# Side-chain recognition between a nanobody and a DUF2256/DUF3253 protein

A helical surface that mixes charged side chains with alanine and leucine poses a problem for a binder, which must cover the nonpolar atoms without leaving buried charges unpaired. The bacterial DUF2256 and DUF3253 domain-containing protein presents such a surface to a nanobody. All structures and outcomes here are computed from modelled interfaces, not measured.

Target sequence: MTPEPKTCRSCGREITWRKKWERNWDEVAYCSAACRSHKISATDRKLEEAIRSLLAARAATSTICPSDAARAVSPDDWRELMEPARRAARRMVDAGEVDITQGGSVVDPSRAKGPIRIRRRP

Starting nanobody: EVQLLESGGGLVQPGGSLRLSCAASGFTSDFSYDSWVRQAPGKGPEWVSGIFSFGGYTYYADSVKGRFTISRDNSKNTLYLQMNSLRAEDTAVYYCARRDFSSGDSGSYFNYRGQGTLVTVSS

In silico complex, binder last:
């Protein structure tokens, strides 16, 4: 009965239909006001390209940590880029470019807790 | 016209050193990931090392970690690979590669690769 979930364009997490969107669900692109106001920055684009580049250089079964991309973009401030890197990875899952894994298994990006790995989707 | 030109290959004894260079021309931007990839006889390509044009953080395959050093000279638009403690298994054609994502659009990039330089490690 309810529409299928969709993906937040900012954070890459799942948006589940709510009644408040009954008349405008097709226009909903963000999971919250915070994400709607959060524009994708040049840093976010660098993180995405860092993930793509690092994975393209490796075997398809190899993984990277979000910190590998964060360090590429800002070696001195990489810890502050950890959450942006995780958000970038989630958007790339939605785009079909990568999987997020824990303990070697693909996990749901919206429900994963704790450390993650990023793997190129074949 | 964009070009990558490798040099510095040759014949060297085990334990020796070589320094590879890759001169890049026709590029005007510094948004790229530069890398060395090698291909040994009868094998597929193997990524060796990489460096982003920004940040300066370097990456190495486990097989070369501690022996090889990648670097860039941005003023000369040149990529280097310093190879020390060379072993017979390092014998390969070494290619420099550039993933250029200067277009600004997410996911847009161009891949460039040189013709390679042969490194032979043999007694």
């Amino acid at each position: 009965m309810t529409p299928e979930p969709k993906t937040c364009r900012s954070c890459g997490r799942e948006i589940t239909w709510r009644k408040k969107w009954e008349r405008n669900w097709d226009e909903v692109a963000y999971c919250s006001a915070a994400c709607r106001s959060h524009k994708i920055s040049a840093t976010d684009r660098k993180l995405e390209e860092a993930i793509r580049s690092l994975l393209a250089a490796r075997a398809a079964t190899s993984t990277i940590c979000p910190s590998d991309a964060a360090r590429a973009v800002s070696p001195d401030d990489w810890r502050e880029l950890m959450e942006p890197a995780r958000r970038a990875a989630r958007r790339m899952v939605d785009a079909g470019e990568v999987d997020i894994t824990q303990g070697g298994s693909v996990v749901d990006p919206s429900r994963a807790k704790g450390p993650i790995r990023i793997r190129r989707r074949p | 016209e964009v070009q990558l030109l490798e040099s510095g290959g040759g014949l060297v004894q085990p334990g020796g050193s070589l320094r590879l260079s890759c001169a890049a021309s026709g590029f005007t931007s510094d948004f790229s990931y530069d890398s060395w990839v090698r291909q040994a006889p009868g094998k597929g390509p193997e990524w060796v090392s990489g460096i982003f044009s920004f940040g300066g953080y370097t990456y190495y395959a486990d097989s070369v970690k501690g022996r090889f050093t990648i670097s860039r000279d941005n003023s000369k638009n040149t990529l280097y690979l310093q190879m020390n403690s060379l072993r017979a298994e390092d014998t390969a054609v070494y290619y420099c590669a550039r993933r250029d994502f200067s277009s600004g659009d997410s996911g847009s990039y161009f891949n460039y690769r040189g013709q390679g330089t042969l490194v032979t490690v043999s007694s």

Residues are numbered sequentially along each chain, not by an antibody scheme. Each trial makes substitutions in the template, the best nanobody so far.

Trial 1. Gly55Ser + Tyr57Trp leaves predicted affinity about the same. In the binder's CDR2, Ser55 gains a hydrogen bond to the backbone of target Ala72, while Trp57 keeps tyrosine's contact with target Arg71 and extends over Ala72 and Pro75. The added contacts bring no net benefit, and the template stands.

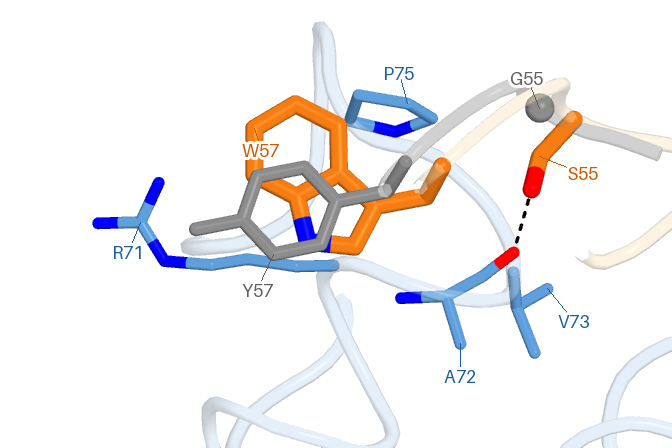
Gly55Ser + Tyr57Trp, with old side chains in gray, new ones in orange, and target Arg71, Ala72, Val73 and Pro75 in blue. These views use one predicted model apiece and draw its polar contacts as dashes; a bond that most other predictions lack is treated as absent in the text.

Trial 2. Gly55Ser + Arg99Ile is predicted to impair binding. Arg99, in the template's CDR3, lies against target Ser53 and hydrogen-bonds to it. Isoleucine cannot make that bond, a plausible cause, but the variant has no reliable modelled pose and two residues change together.

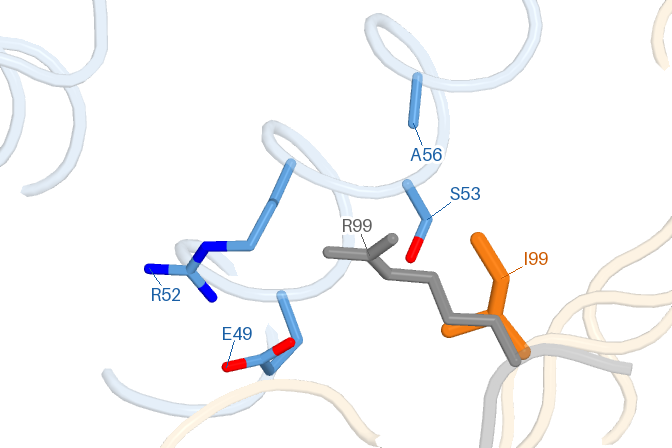
Arg99Ile beside target Glu49, Arg52, Ser53 and Ala56.

Trial 3. With Tyr59Val + Ser108Tyr, predicted affinity rises sharply, and this variant becomes the template. In CDR3, Ser108 only grazes target Glu49, whereas Tyr108 lies against target Arg52, Leu55, Glu97 and Arg120 and hydrogen-bonds to Glu97. A hydroxyl-bearing ring seems well suited to this mixed patch. In CDR2, Val59 keeps contact with target Leu54 but gives up tyrosine's hydrogen bond to the Asp68 backbone. The pose also shifts, bringing binder Tyr57 against target Asp68 and Ala72, so the gain cannot be assigned to one residue.

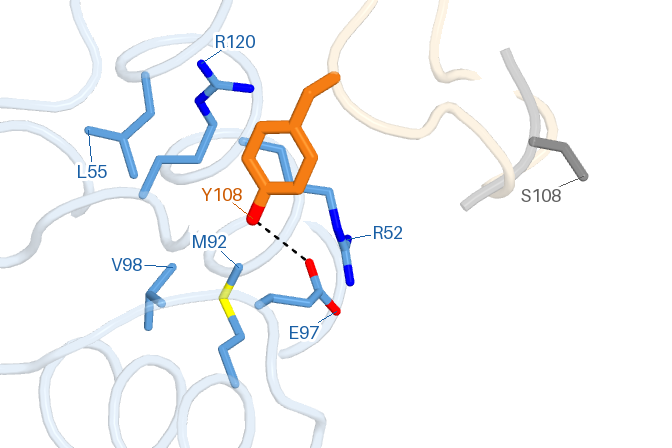
Ser108Tyr among target Arg52, Leu55, Glu97 and Arg120, with the old binder laid onto the new pose.

Trial 4. Tyr57Arg is strongly disfavored by the calculation. The tyrosine rests on target Asp68, Arg71 and Ala72 and hydrogen-bonds to Asp68. Arginine yields no dependable pose, perhaps because it replaces a nonpolar surface with a positive charge near target Arg71.

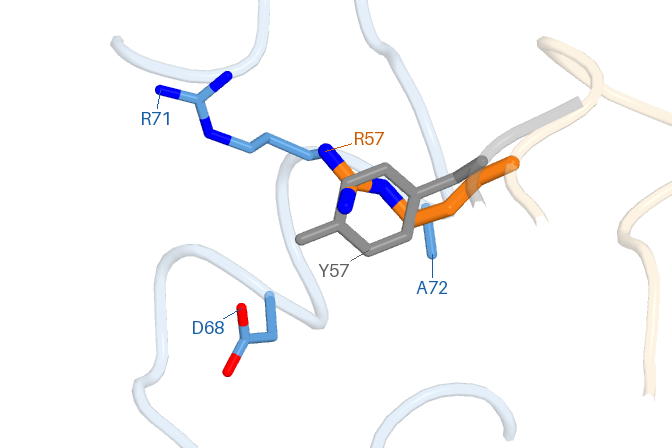
Tyr57Arg beside target Asp68, Arg71 and Ala72.

Trial 5. Arg99Phe is predicted to weaken binding greatly. In this template, the arginine forms a salt bridge with target Glu49 as well as its hydrogen bond to Ser53. A phenyl ring can supply neither, which may explain why the variant cannot be placed with confidence.

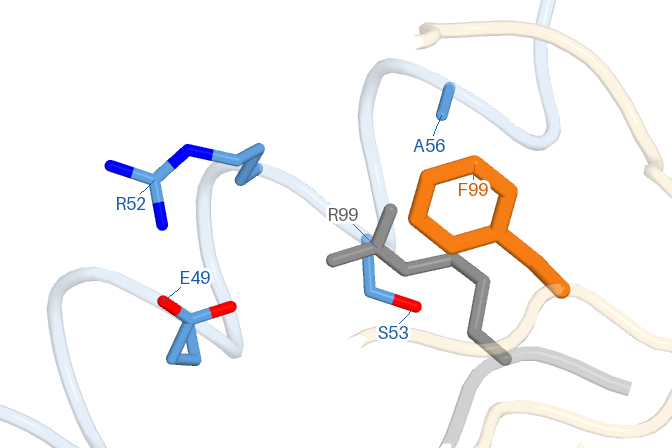
Arg99Phe with target Glu49, Arg52, Ser53 and Ala56.

Trial 6. Tyr33Phe + Asp105Tyr is predicted to improve binding, and both substitutions are carried forward. In CDR1, Phe33 keeps the ring contact with target Ser53. In CDR3, Tyr105 reaches target Arg52, where aspartate has no lasting contact. Elsewhere, binder Phe54 regains target Lys46 and binder Tyr57 leaves target Asp68. Either shedding a hydroxyl or adding a ring could account for the gain.

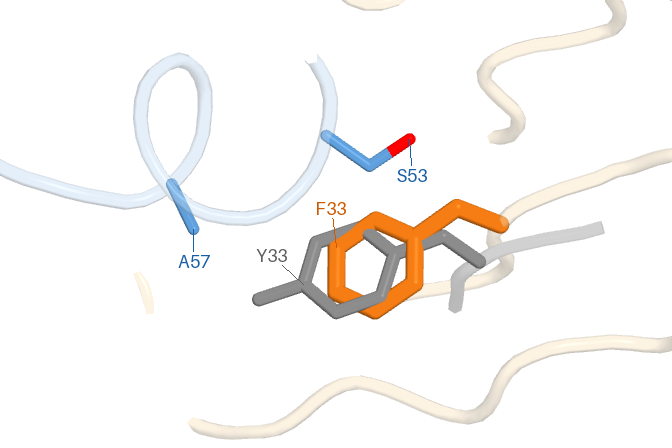
Tyr33Phe beside target Ser53 and Ala57.

Trial 7. Predicted affinity falls with Arg99Lys. Lysine preserves the charge and the hydrogen bond to target Ser53, but loses the Glu49 salt bridge and the packing against Arg52 and Ser53. Charge alone appears insufficient, probably because arginine's longer side chain and flat guanidinium group can engage several neighbors at once.

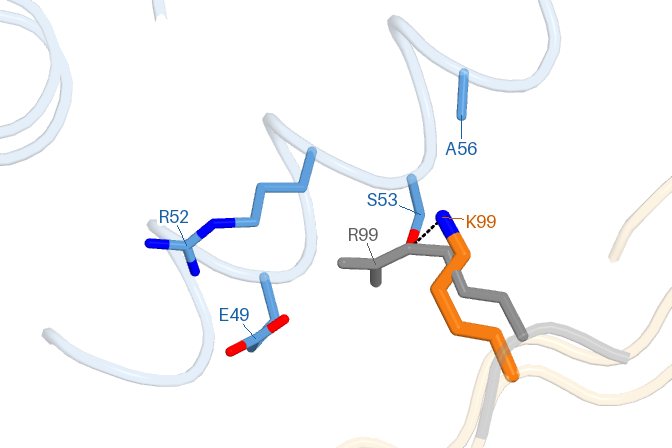
Arg99Lys near target Glu49, Arg52, Ser53 and Ala56.

Trial 8. Phe33His is far inferior by the score. Histidine stays against target Ser53 and even adds a hydrogen bond to it, but binder Phe54 loses target Ala72 and binder Val59 loses target Leu54. The new bond probably fails to repay the lost packing and the cost of removing water from a polar ring.

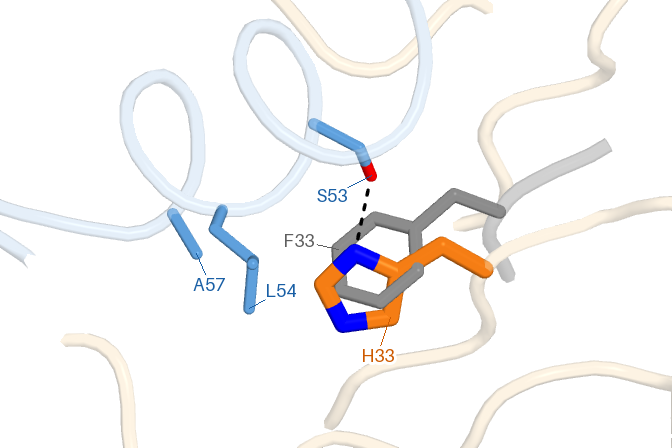
Phe33His beside target Ser53, Leu54 and Ala57.

Trial 9. Gly55Ser alone is predicted to strengthen binding and joins the template. Glycine makes no steady contact, while serine hydrogen-bonds to the backbone of target Ala72, and binder Tyr57 gains target Pro75. A small hydroxyl side chain seems to suit this backbone site. In trials 1 and 2, the accompanying substitutions or the earlier template may mask the benefit.

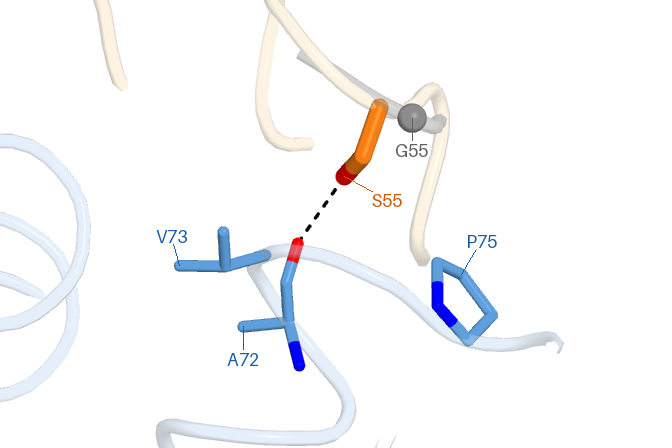
Gly55Ser beside target Ala72, Val73 and Pro75.

Trial 10. Tyr57Val + Phe101Leu is about level by the score and is not adopted. Val57 retains target Ala72 and Pro75, though not Arg71, and Leu101 in CDR3 lies against target Glu49 as phenylalanine does. Neither position seems to require a ring. Binder Arg99 loses its salt bridge while gaining target Ala56, suggesting that the bridge is only part of its value.

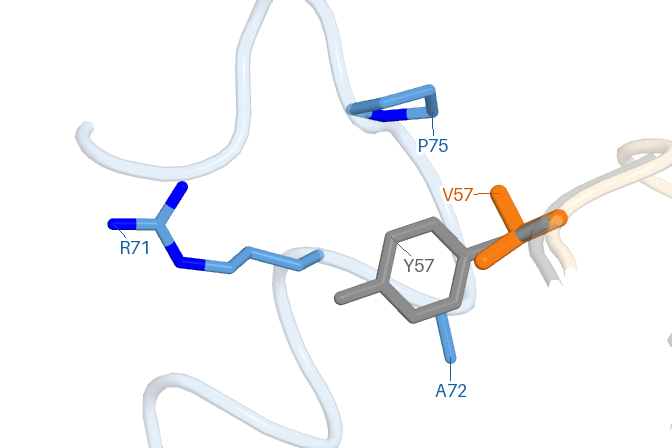
Tyr57Val with target Arg71, Ala72 and Pro75.

Trial 11. With Ser55Tyr + Tyr108Asp, predicted affinity falls steeply. Tyr55 trades the backbone hydrogen bond for packing against target Val73, Ser74 and Pro75. Asp108 keeps none of tyrosine's contacts, being short and perhaps repelled by target Glu97. The vacated patch is a likely cause, although both substitutions may contribute.

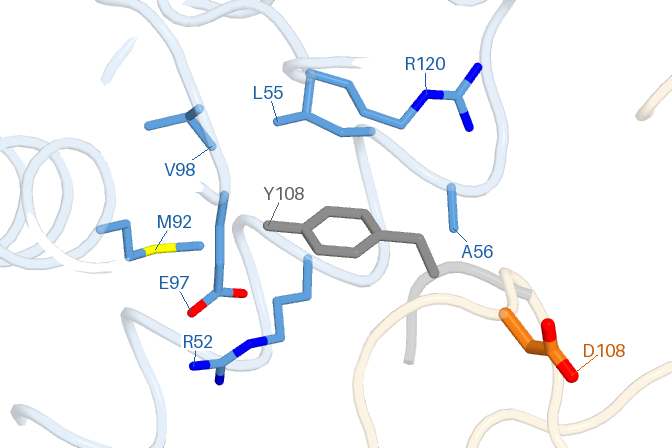
Tyr108Asp with target Arg52, Leu55, Glu97 and Arg120.

Trial 12. Val59Ser + Phe101His is disfavored by the calculation. Ser59 exchanges nonpolar contact with target Leu54 for a hydrogen bond to Arg58, and His101 remains against target Glu49. Binder Phe54 and Tyr57 also lose target Val73 and Pro75, respectively. As in trial 8, polar groups appear to be poor replacements for hydrophobic ones.

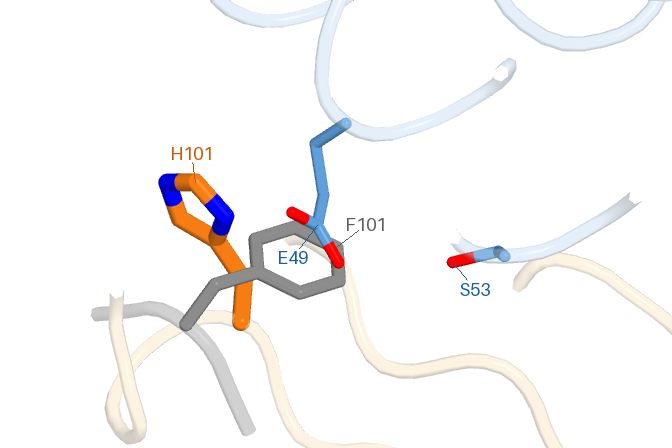
Phe101His beside target Glu49 and Ser53.

Trial 13. Arg99Tyr + Phe101Arg is predicted to weaken binding. Tyr99 covers target Arg52, Ser53 and Ala56 without arginine's polar bonds. Arg101 takes over the salt bridge to target Glu49, but sits close to the like charge of target Arg52. Moving the cation apparently does not reproduce its original fit.

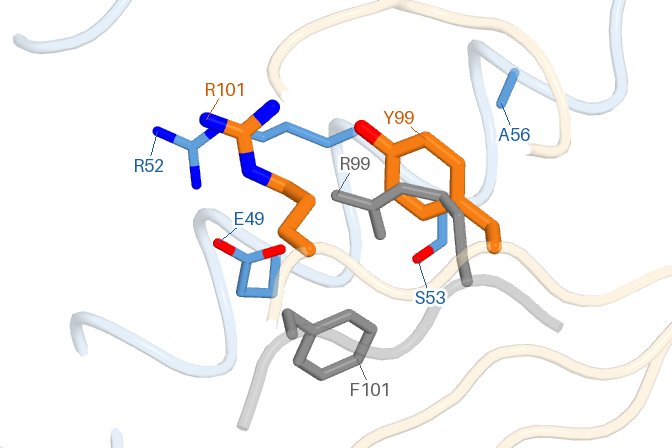
Arg99Tyr + Phe101Arg with target Glu49, Arg52, Ser53 and Ala56.

Trial 14. Phe33Tyr + Phe101Tyr is inferior by the score. The rings still meet target Ser53 and Glu49, respectively, but neither new hydroxyl gains a hydrogen bond to the target. Binder Phe54 loses target Lys46 and Val73, while binder Tyr57 trades target Pro75 for Asp68. Unpaired hydroxyls or disturbed CDR2 packing could be responsible.

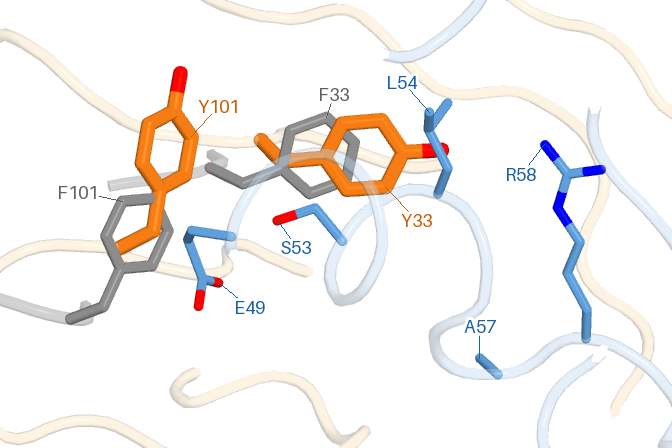
Phe33Tyr + Phe101Tyr near target Glu49, Ser53, Leu54, Ala57 and Arg58.

Trial 15. Ser106Thr is predicted to leave binding essentially unchanged, so serine stays. Both residues touch target Arg52 from CDR3, and the extra methyl group finds no new partner.

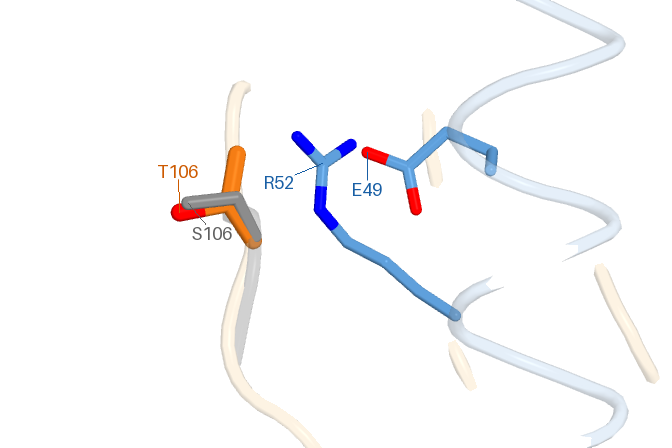
Ser106Thr beside target Glu49 and Arg52.

Trial 16. Phe52Pro + Tyr108Arg is predicted to impair binding severely. In CDR2, Phe52 spans target Ala50, Ser53, Leu54 and Ala72, and proline holds none of them. The nanobody adopts a different pose, with Arg108 merely brushing target Arg45. Two aromatic anchors seem to be lost at once, and their shares cannot be separated.

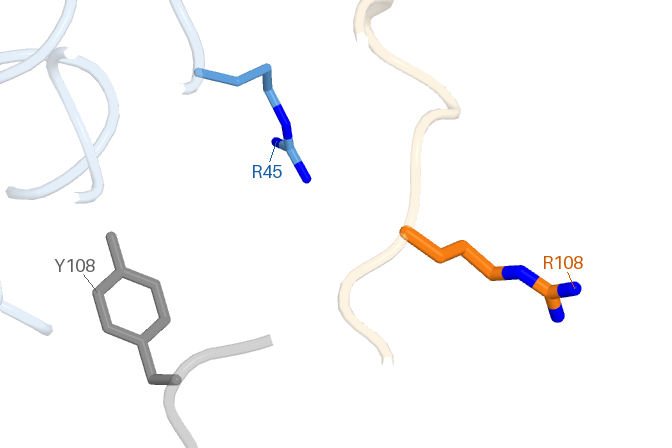
Tyr108Arg and target Arg45, with the old binder laid onto the new pose.

The best design is the template from trial 9, which carries Tyr33Phe + Gly55Ser + Tyr59Val + Asp105Tyr + Ser108Tyr. Its predicted affinity is far above that of the starting nanobody, and its interface is modelled with confidence.

Final nanobody: EVQLLESGGGLVQPGGSLRLSCAASGFTSDFSFDSWVRQAPGKGPEWVSGIFSFSGYTVYADSVKGRFTISRDNSKNTLYLQMNSLRAEDTAVYYCARRDFSSGYSGYYFNYRGQGTLVTVSS

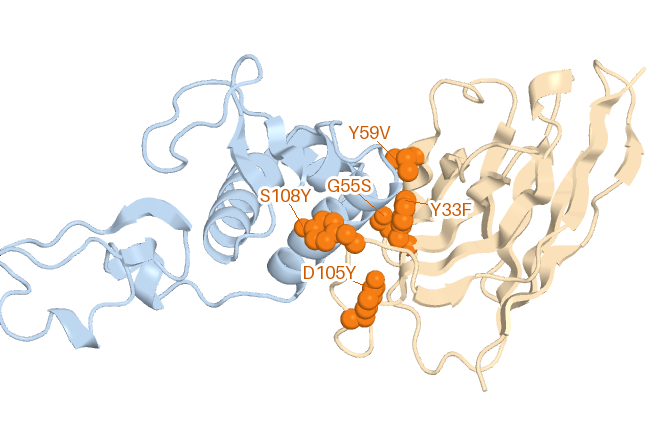
The whole final complex, with the target in pale blue, the binder in pale orange and the side chains that differ from the start as orange spheres.

The predictions favor a binder that combines nonpolar packing with a few well-placed polar bonds. Binder Phe52 covers the target's patch of Ala50, Leu54 and Ala72, supported by binder Phe33 on target Ser53 and binder Val59 on target Leu54. Binder Tyr108 offers a ring to target Arg52, Leu55 and Arg120 and a hydroxyl to Glu97. Binder position 99 calls for arginine, facing target Glu49 and Ser53, and position 55 benefits from a serine that reaches the backbone of target Ala72. Binder Tyr105 arrives in a favorable pair but has no steady contact in the final model, so its role is uncertain.

There is latitude at binder positions 57 and 101, where smaller hydrophobic residues are tolerated together, and at 106, which accepts threonine. The calculation disfavors replacing binder Arg99 or placing arginine at 57 or histidine at 33. On the evidence of paired substitutions, it also disfavors removing the rings at 52 and 108 or adding polarity at 59 and 101.